The surface that this nanobody covers on a peptidase C39 domain-containing protein from Sphingomonadales is made of several short stretches of strand, the beginning of a helix and the loops around them. It combines a hydrophobic patch of leucine and tryptophan with exposed backbone groups and a rim rich in lysine and arginine.

The target sequence, which may be one domain of the protein, is: MKTIKQKEENDCGVACVAMLANASYDEARHAVYKMGRSKLTKTKDLHEALIKLGRKPLSARRKPFGKKALSDLDTDALVFAELKDGDNSKHWMVWDTKAKTLRDPYHTKYEHRLRGYVSVE

The starting nanobody is: QVQLQESGGGLVQAGGSLRLSCAASERTIGDYNMGWYRQAPGKEREFVATISRGGSTDYADSVKGRFTISRDNAKNTVYLQMNSLKPEDTAVYYCAAVIEIPRLYLQYWGQGTQVTVSS

Predicted structure:
């Protein structure tokens, strides 16, 4: 899996789909937005895009982490977070279980708070 | 935040051994899960080995049985013993320190050390 950076303000979810599906940014963008303009994506949008691109998200909704650490996941995952930026900006990232790496489509100075995940087979 | 510096890389013949060291500063490694990653030319950085704060280890399949990660918290140092080296082990090797607590995952990297395995 290659780290793919977001290209727009609100398209972090597109970059995550591209990473998880091993697709180009343009293919992932088309699967998420079709011909529409970029906006913050909901879990449902990314779930449907992953299915279109041949991956298997294991739930349609985010699971909370509870007591589970991110590194306890044995699958790839969409990871939902909030940034500690004063506005709690919403952000999507990817857990790459083979690489044991959290892949961030955006470089930010803010720390994040992990809120939930969707496992992807 | 933790600062990491790798050393011990170099040129070695296939079948040989190297021991990499990762010296940490600014923070003790006792609070961190530690790891080794590598990046060969034209490839993505890949996982090699991890050792948790509690000493549990995990390895990439390609290095199991040949590589051993260890930590010495008193010396603030992590090691990678590499035995039976192969040309495909040629890469820049990076040390990583991971803080993982509920709802937070942060990964800090060293600068890397070159390992070259000649046939």
């Amino acid at each position: 899996m290659k780290t793919i950076k977001q290209k727009e303000e609100n398209d972090c979810g597109v970059a995550c789909v591209a990473m998880l599906a091993n697709a180009s940014y343009d293919e992932a963008r088309h699967a998420v937005y079709k011909m529409g303009r970029s906006k913050l994506t909901k879990t449902k949008d990314l779930h449907e895009a992953l299915i279109k691109l041949g991956r298997k998200p294991l739930s349609a909704r985010r699971k909370p982490f509870g007591k589970k650490a991110l590194s306890d996941l044995d699958t790839d995952a969409l990871v939902f977070a909030e940034l500690k930026d004063g506005d709690n900006s919403k952000h999507w990232m990817v857990w790459d279980t083979k690489a044991k790496t959290l892949r961030d489509p955006y470089h930010t100075k803010y720390e994040h708070r992990l809120r939930g995940y969707v496992s992807v087979e | 935040q933790v600062q990491l510096q790798e050393s011990g890389g170099g040129l070695v013949q296939a079948g040989g051994s190297l021991r990499l060291s990762c010296a940490a500063s600014e923070r003790t490694i006792g609070d961190y899960n530690m790891g080794w990653y590598r990046q060969a030319p034209g490839k993505e950085r890949e996982f090699v080995a991890t050792i948790s704060r509690g000493g549990s280890t995990d390895y990439a399949d390609s290095v199991k049985g040949r590589f051993t990660i260890s930590r010495d918290n008193a010396k603030n140092t992590v090691y990678l013993q590499m035995n039976s080296l192969k040309p495909e082990d040629t890469a820049v090797y990076y040390c990583a320190a991971v803080i993982e607590i509920p709802r937070l995952y942060l990964q800090y990297w060293g600068q890397g050390t070159q390992v070259t395995v000649s046939s």

Residues are numbered sequentially along each chain, not by an antibody scheme. All structures and effects on binding described here are a model's predictions, plausible estimates rather than measurements.

In the starting complex, the nanobody's CDR3 reaches the target helix with E100, lies against a target strand with R103 and L104, and places Y105 on the hydrophobic patch. Framework residues Y37 and F47, together with D58 of CDR2, gather around target K100, while framework E44 rests against target K2. Each mutant carries one substitution in the nanobody and is compared with the template, meaning the best design up to that point.

With E100G in CDR3, the modelled interface deteriorates sharply. The glutamate lies against target A69 and S71 and forms hydrogen bonds to the backbone of L70 and S71 and to the S71 side chain, whereas the mutant cannot be placed on the target with confidence. The first turn of a helix exposes backbone NH groups that suit a carboxylate, so glycine probably removes an anchor.

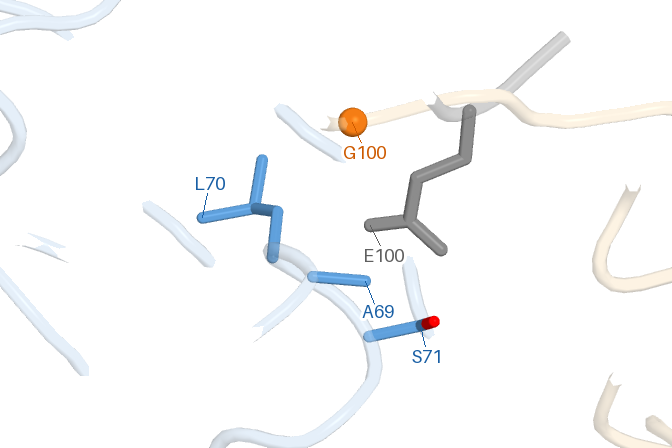
E100G beside target A69, L70 and S71, with the old side chain in gray, the new one in orange and target residues in blue. The close-ups each come from a single predicted structure, whose polar contacts are dashed; the discussion ignores those that don't recur across predictions.

Y105W, also in CDR3, is predicted to be harmful. The tyrosine sits on target L70, W95 and L102, donates a hydrogen bond to the backbone of target K100, and bonds through its own backbone to target H112. No reliable binding arrangement emerges for tryptophan. Although it is also aromatic, its double ring may be too large for this patch.

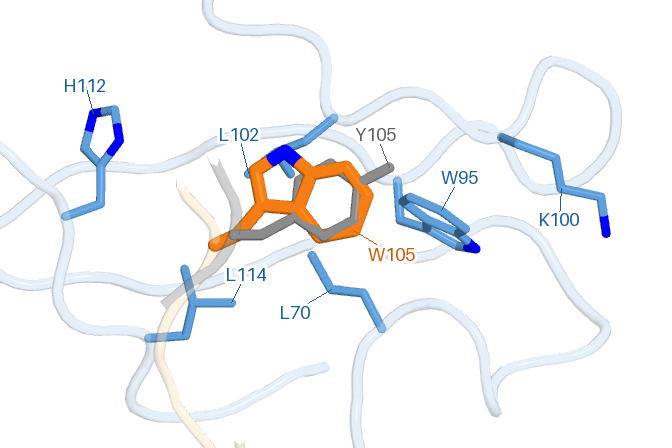
Y105W among target L70, W95, K100, L102 and H112.

The predicted effect of R103V is negative. This CDR3 arginine leans on target R113 and shares a backbone-to-backbone hydrogen bond with target L114, while lying near the like charge of target R115. Valine would remove that repulsion, yet the position of the nanobody becomes uncertain. Branching close to the main chain may disturb the local fit.

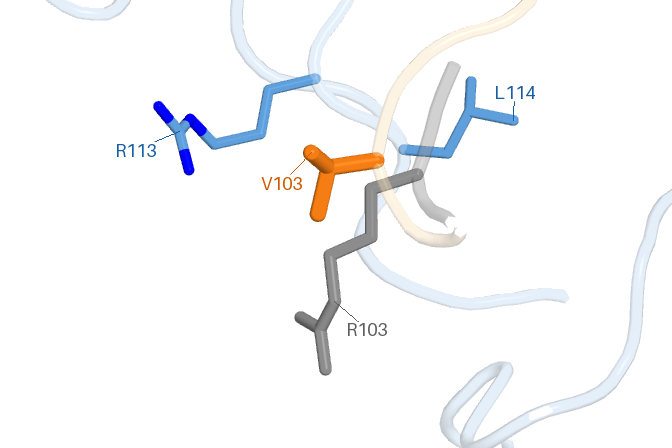
R103V next to target R113 and L114.

Q107Y, near the end of CDR3, is expected to hurt considerably. The glutamine only grazes target K100, T101 and L102, and with tyrosine the model finds no convincing complex. Since there is little contact to lose, a likelier cause is that the rigid ring crowds this stretch of the target.

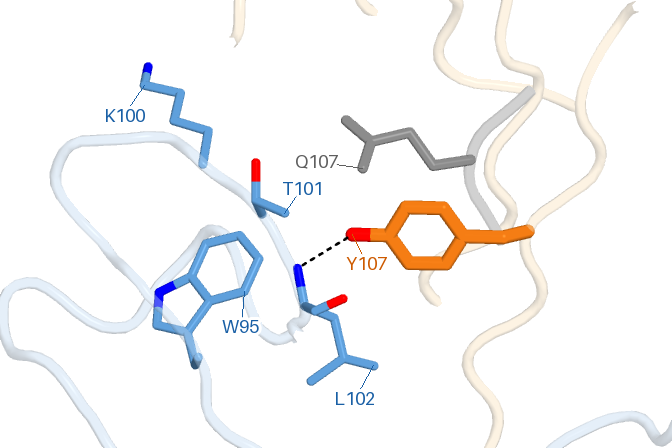
Q107Y with target W95, K100, T101 and L102.

The modelled interface improves with I101T, and this mutant becomes the template. Neither isoleucine nor threonine makes a persistent contact with the target here, so the contacts do not explain the gain. A smaller, more polar side chain may suit the conformation or solvent exposure of this part of CDR3.

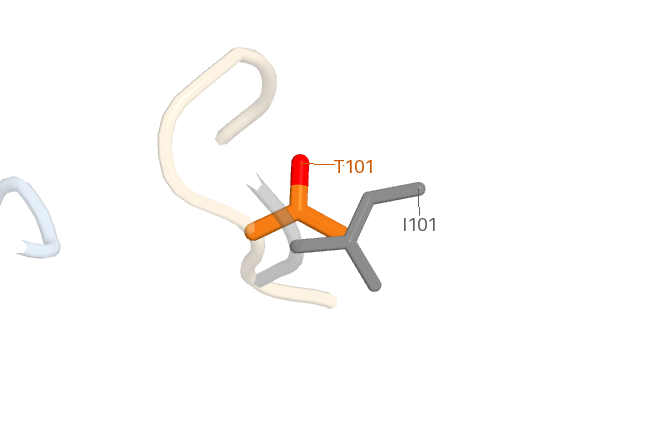
I101T, with no target residue close enough to be drawn.

On the I101T template, L104H has a strongly negative predicted effect. The CDR3 leucine packs against target E111 and H112; histidine gives up that packing for a hydrogen bond to target K84. Nanobody E100 also loses its packing against target S71. The new polar contact appears to be a poor exchange for a nonpolar side chain that helps seat the loop.

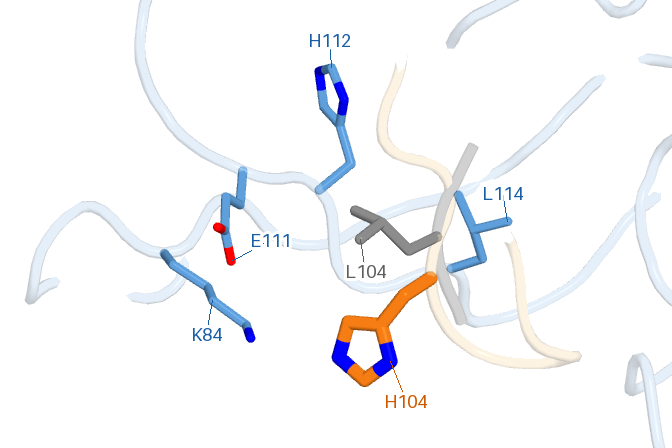
L104H with target K84, E111, H112 and L114.

P102Y is expected to hurt. The proline, in the middle of CDR3, touches K67 in a target loop, and tyrosine reaches both G66 and K67. The wider contact does not account for the outcome. One possibility is that proline's restricted backbone holds CDR3 in a useful shape, which extra surface cannot replace.

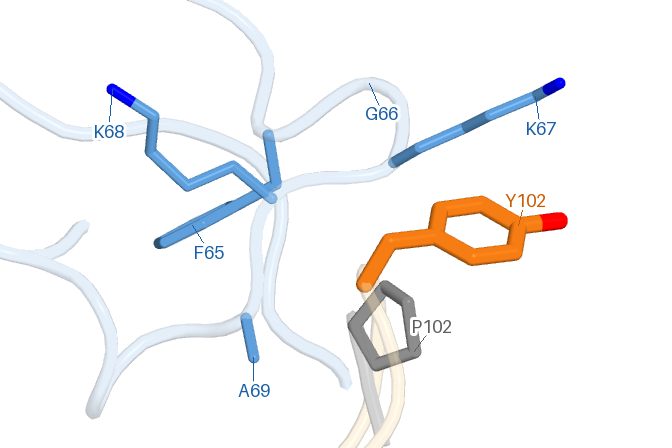
P102Y against the target loop from F65 to A69.

L106F makes the modelled interface deteriorate severely. In the template this CDR3 leucine only brushes target H112, and the phenylalanine mutant has no dependable placement. A residue that contributes little direct contact can still have limited room, and the aromatic ring may not fit the space available.

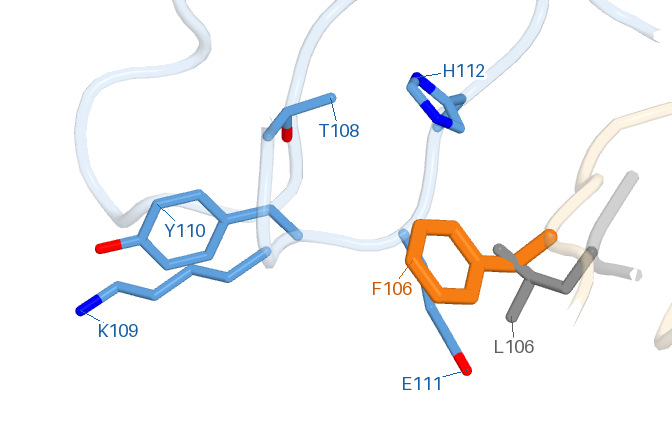
L106F alongside target residues T108 to H112.

At the same position, L106N is predicted to be harmful. Asparagine packs against target E111 in place of leucine's marginal contact with H112, but nanobody E100 loses both its hydrogen bond to the target L70 backbone and its packing on S71. These distant losses suggest that the leucine supports the arrangement of CDR3 as a whole.

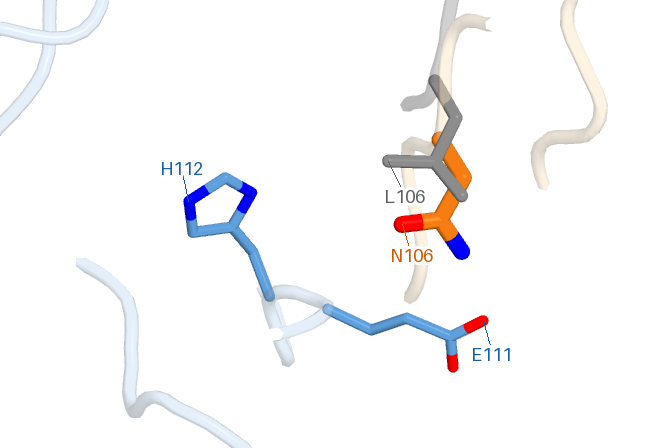
L106N near target E111 and H112.

For R103P, the predicted effect is strongly negative. The arginine supplies packing on target R113 and the main-chain hydrogen bond with target L114, and with proline no trustworthy complex is obtained. Proline lacks a backbone NH and restricts the main chain, either of which could prevent pairing with the target strand.

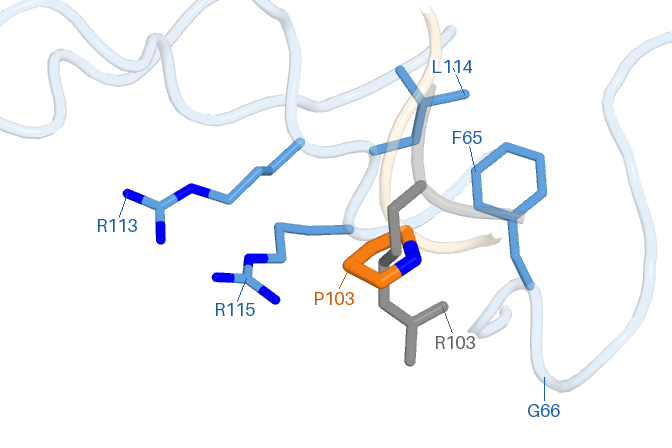
R103P with target F65, G66, R113, L114 and R115.

E100V is predicted to be very harmful. The glutamate's hydrogen bonds to target L70 and S71 cannot be reproduced by a valine side chain, and the model no longer settles on a binding mode. Taken with the glycine mutant, this suggests that the start of the target helix needs a hydrogen-bond acceptor and that nonpolar bulk is no replacement.

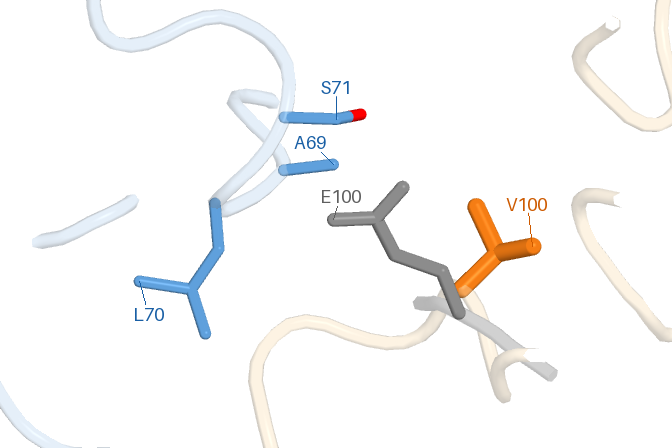
E100V beside target A69, L70 and S71.

The modelled interface deteriorates with R103W. Tryptophan preserves the packing on target R113 and the backbone bond with target L114, and framework E44 even gains a contact with target M1. The contacts therefore leave the decline unexplained, although the large ring may be awkward to accommodate.

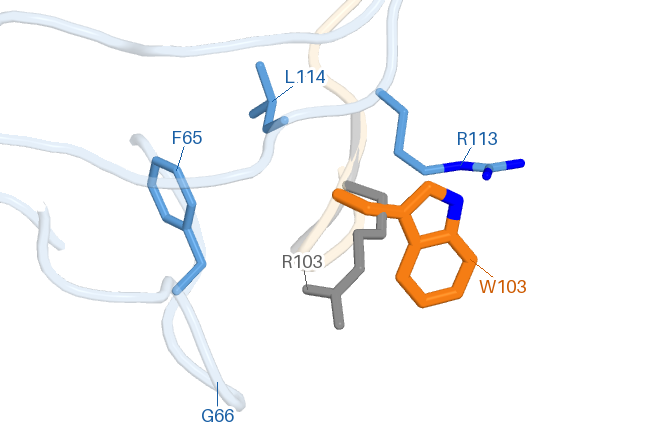
R103W among target F65, G66, R113 and L114.

R103A is predicted to be harmless but of no benefit, so the template keeps its arginine. Alanine loses the packing on target R113 while retaining the backbone hydrogen bond with target L114. The main chain thus seems to make the important contribution at this position. The long, charged side chain is dispensable, though the valine, proline and tryptophan mutants show that the choice of replacement matters.

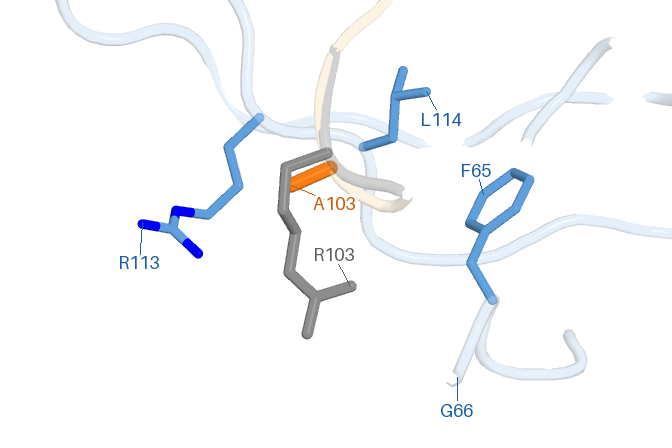
R103A among target F65, G66, R113 and L114.

Y105F is expected to help, and it joins I101T in the template. Phenylalanine keeps the packing on target L70, W95 and L102 and the backbone hydrogen bond to target H112. The tyrosine's bond to the target K100 backbone, present in the starting complex, is already absent from the I101T template. With the contacts unchanged, a reasonable inference is that the hydrophobic patch prefers a ring without a poorly satisfied hydroxyl.

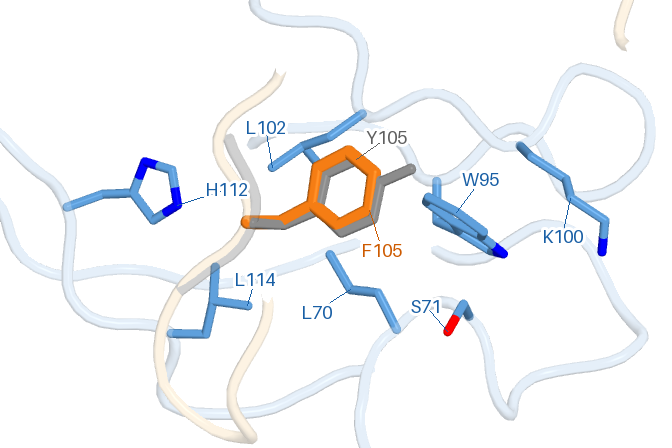
Y105F with target L70, W95, K100, L102 and H112.

On the I101T+Y105F template, the predicted effect of L106H is negative. Leucine lightly touches target E111 and H112, whereas histidine holds no lasting contact. Its neighbors suffer too: nanobody R103 loses its packing on target R113, L104 its packing on target H112, and F105 its backbone bond to H112. As with asparagine, replacing this leucine seems to unsettle other parts of CDR3.

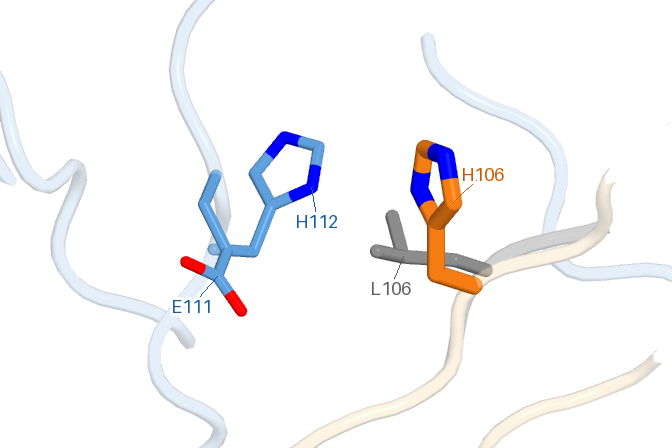
L106H near target E111 and H112.

D58S, in CDR2, has an essentially neutral predicted effect and is not carried forward. The aspartate forms a salt bridge with target K100, and serine makes no consistent contact. The bridge apparently adds little, as is common for surface ion pairs that compete with water.

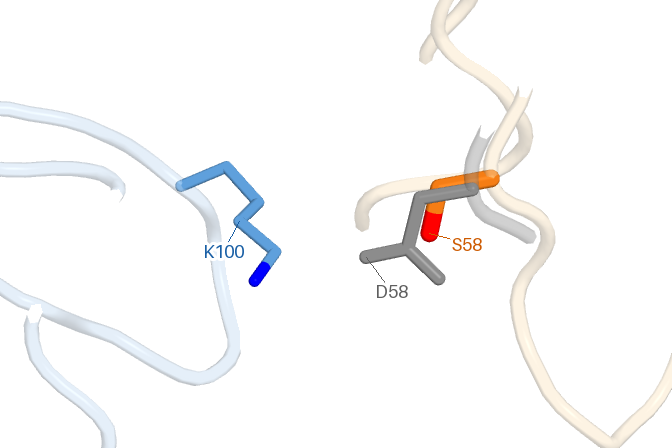
D58S opposite target K100.

T101W is expected to hurt. The nanobody's threonine just reaches target A69, and tryptophan finds no stable partner despite its size. Meanwhile, nanobody E100 loses its hydrogen bond to the target L70 backbone, and P102 its packing on target K68. Bulk here may displace the residues on either side, which would also fit the advantage of threonine over isoleucine.

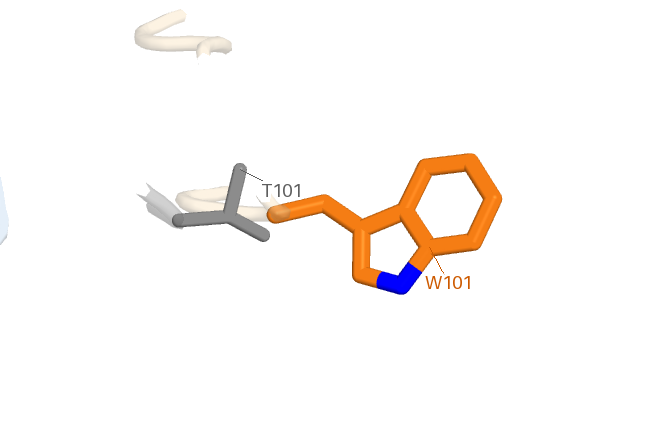
T101W, with no target residue near enough to appear.

E100D is predicted to be helpful and is taken into the template. Aspartate keeps the hydrogen bonds to the target L70 backbone and the S71 side chain, while giving up glutamate's packing on A69 and S71 and its bond to the S71 backbone. Elsewhere, nanobody F105 gains packing on target T101, and Q107 gains a hydrogen bond to the same residue. The shorter side chain may hold the helix while letting the rest of CDR3 settle closer to the target strand.

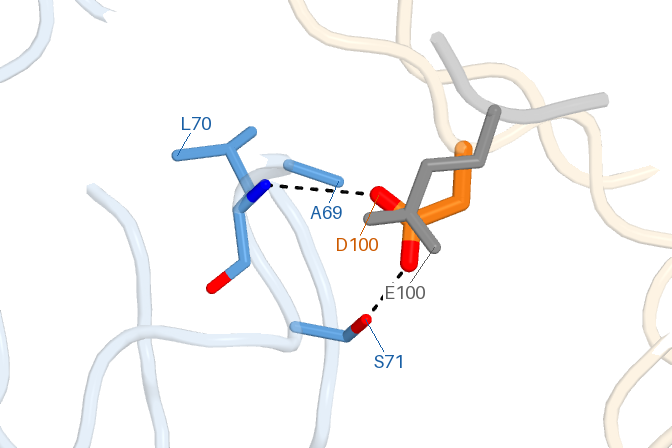
E100D beside target A69, L70 and S71.

The best design in the series is E100D+I101T+Y105F. Its modelled interface is greatly improved over that of the starting nanobody and is predicted with confidence.

Its sequence is: QVQLQESGGGLVQAGGSLRLSCAASERTIGDYNMGWYRQAPGKEREFVATISRGGSTDYADSVKGRFTISRDNAKNTVYLQMNSLKPEDTAVYYCAAVIDTPRLFLQYWGQGTQVTVSS

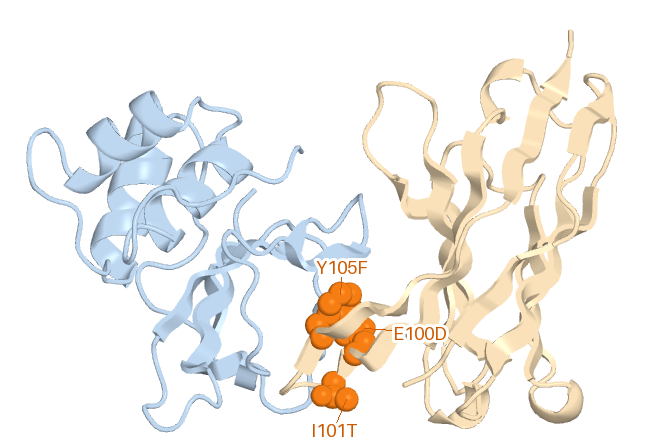
The whole final complex, with the target in pale blue, the nanobody in pale orange and the side chains of E100D+I101T+Y105F as orange spheres.

Against this target, the predictions favor a CDR3 that engages three features together. The start of the target helix, at L70 and S71, calls for a carboxylate at nanobody position 100, with aspartate preferred to glutamate and both far ahead of glycine or valine. The hydrophobic patch of target L70, W95 and L102 suits a single aromatic ring at position 105, with phenylalanine ahead of tyrosine and tryptophan behind both. The target strand from H112 to L114 takes backbone hydrogen bonds from nanobody positions 103 and 105; arginine and alanine serve about equally at 103, while valine, tryptophan and especially proline are disfavored.

Around these anchors, the predictions favor a small polar threonine at nanobody position 101, proline at 102, leucine at 104 and 106, and glutamine at 107, which in the final design bonds to target T101 and the K100 backbone. Framework Y37 and F47 contact target K100 in both the starting and final complexes, but their importance is untested, and the salt bridge from D58 appears optional. The changes to avoid are larger aromatic side chains at the CDR3 positions examined, polar replacements for the two leucines, and new local contacts that come at the expense of the hold on the target helix or strand.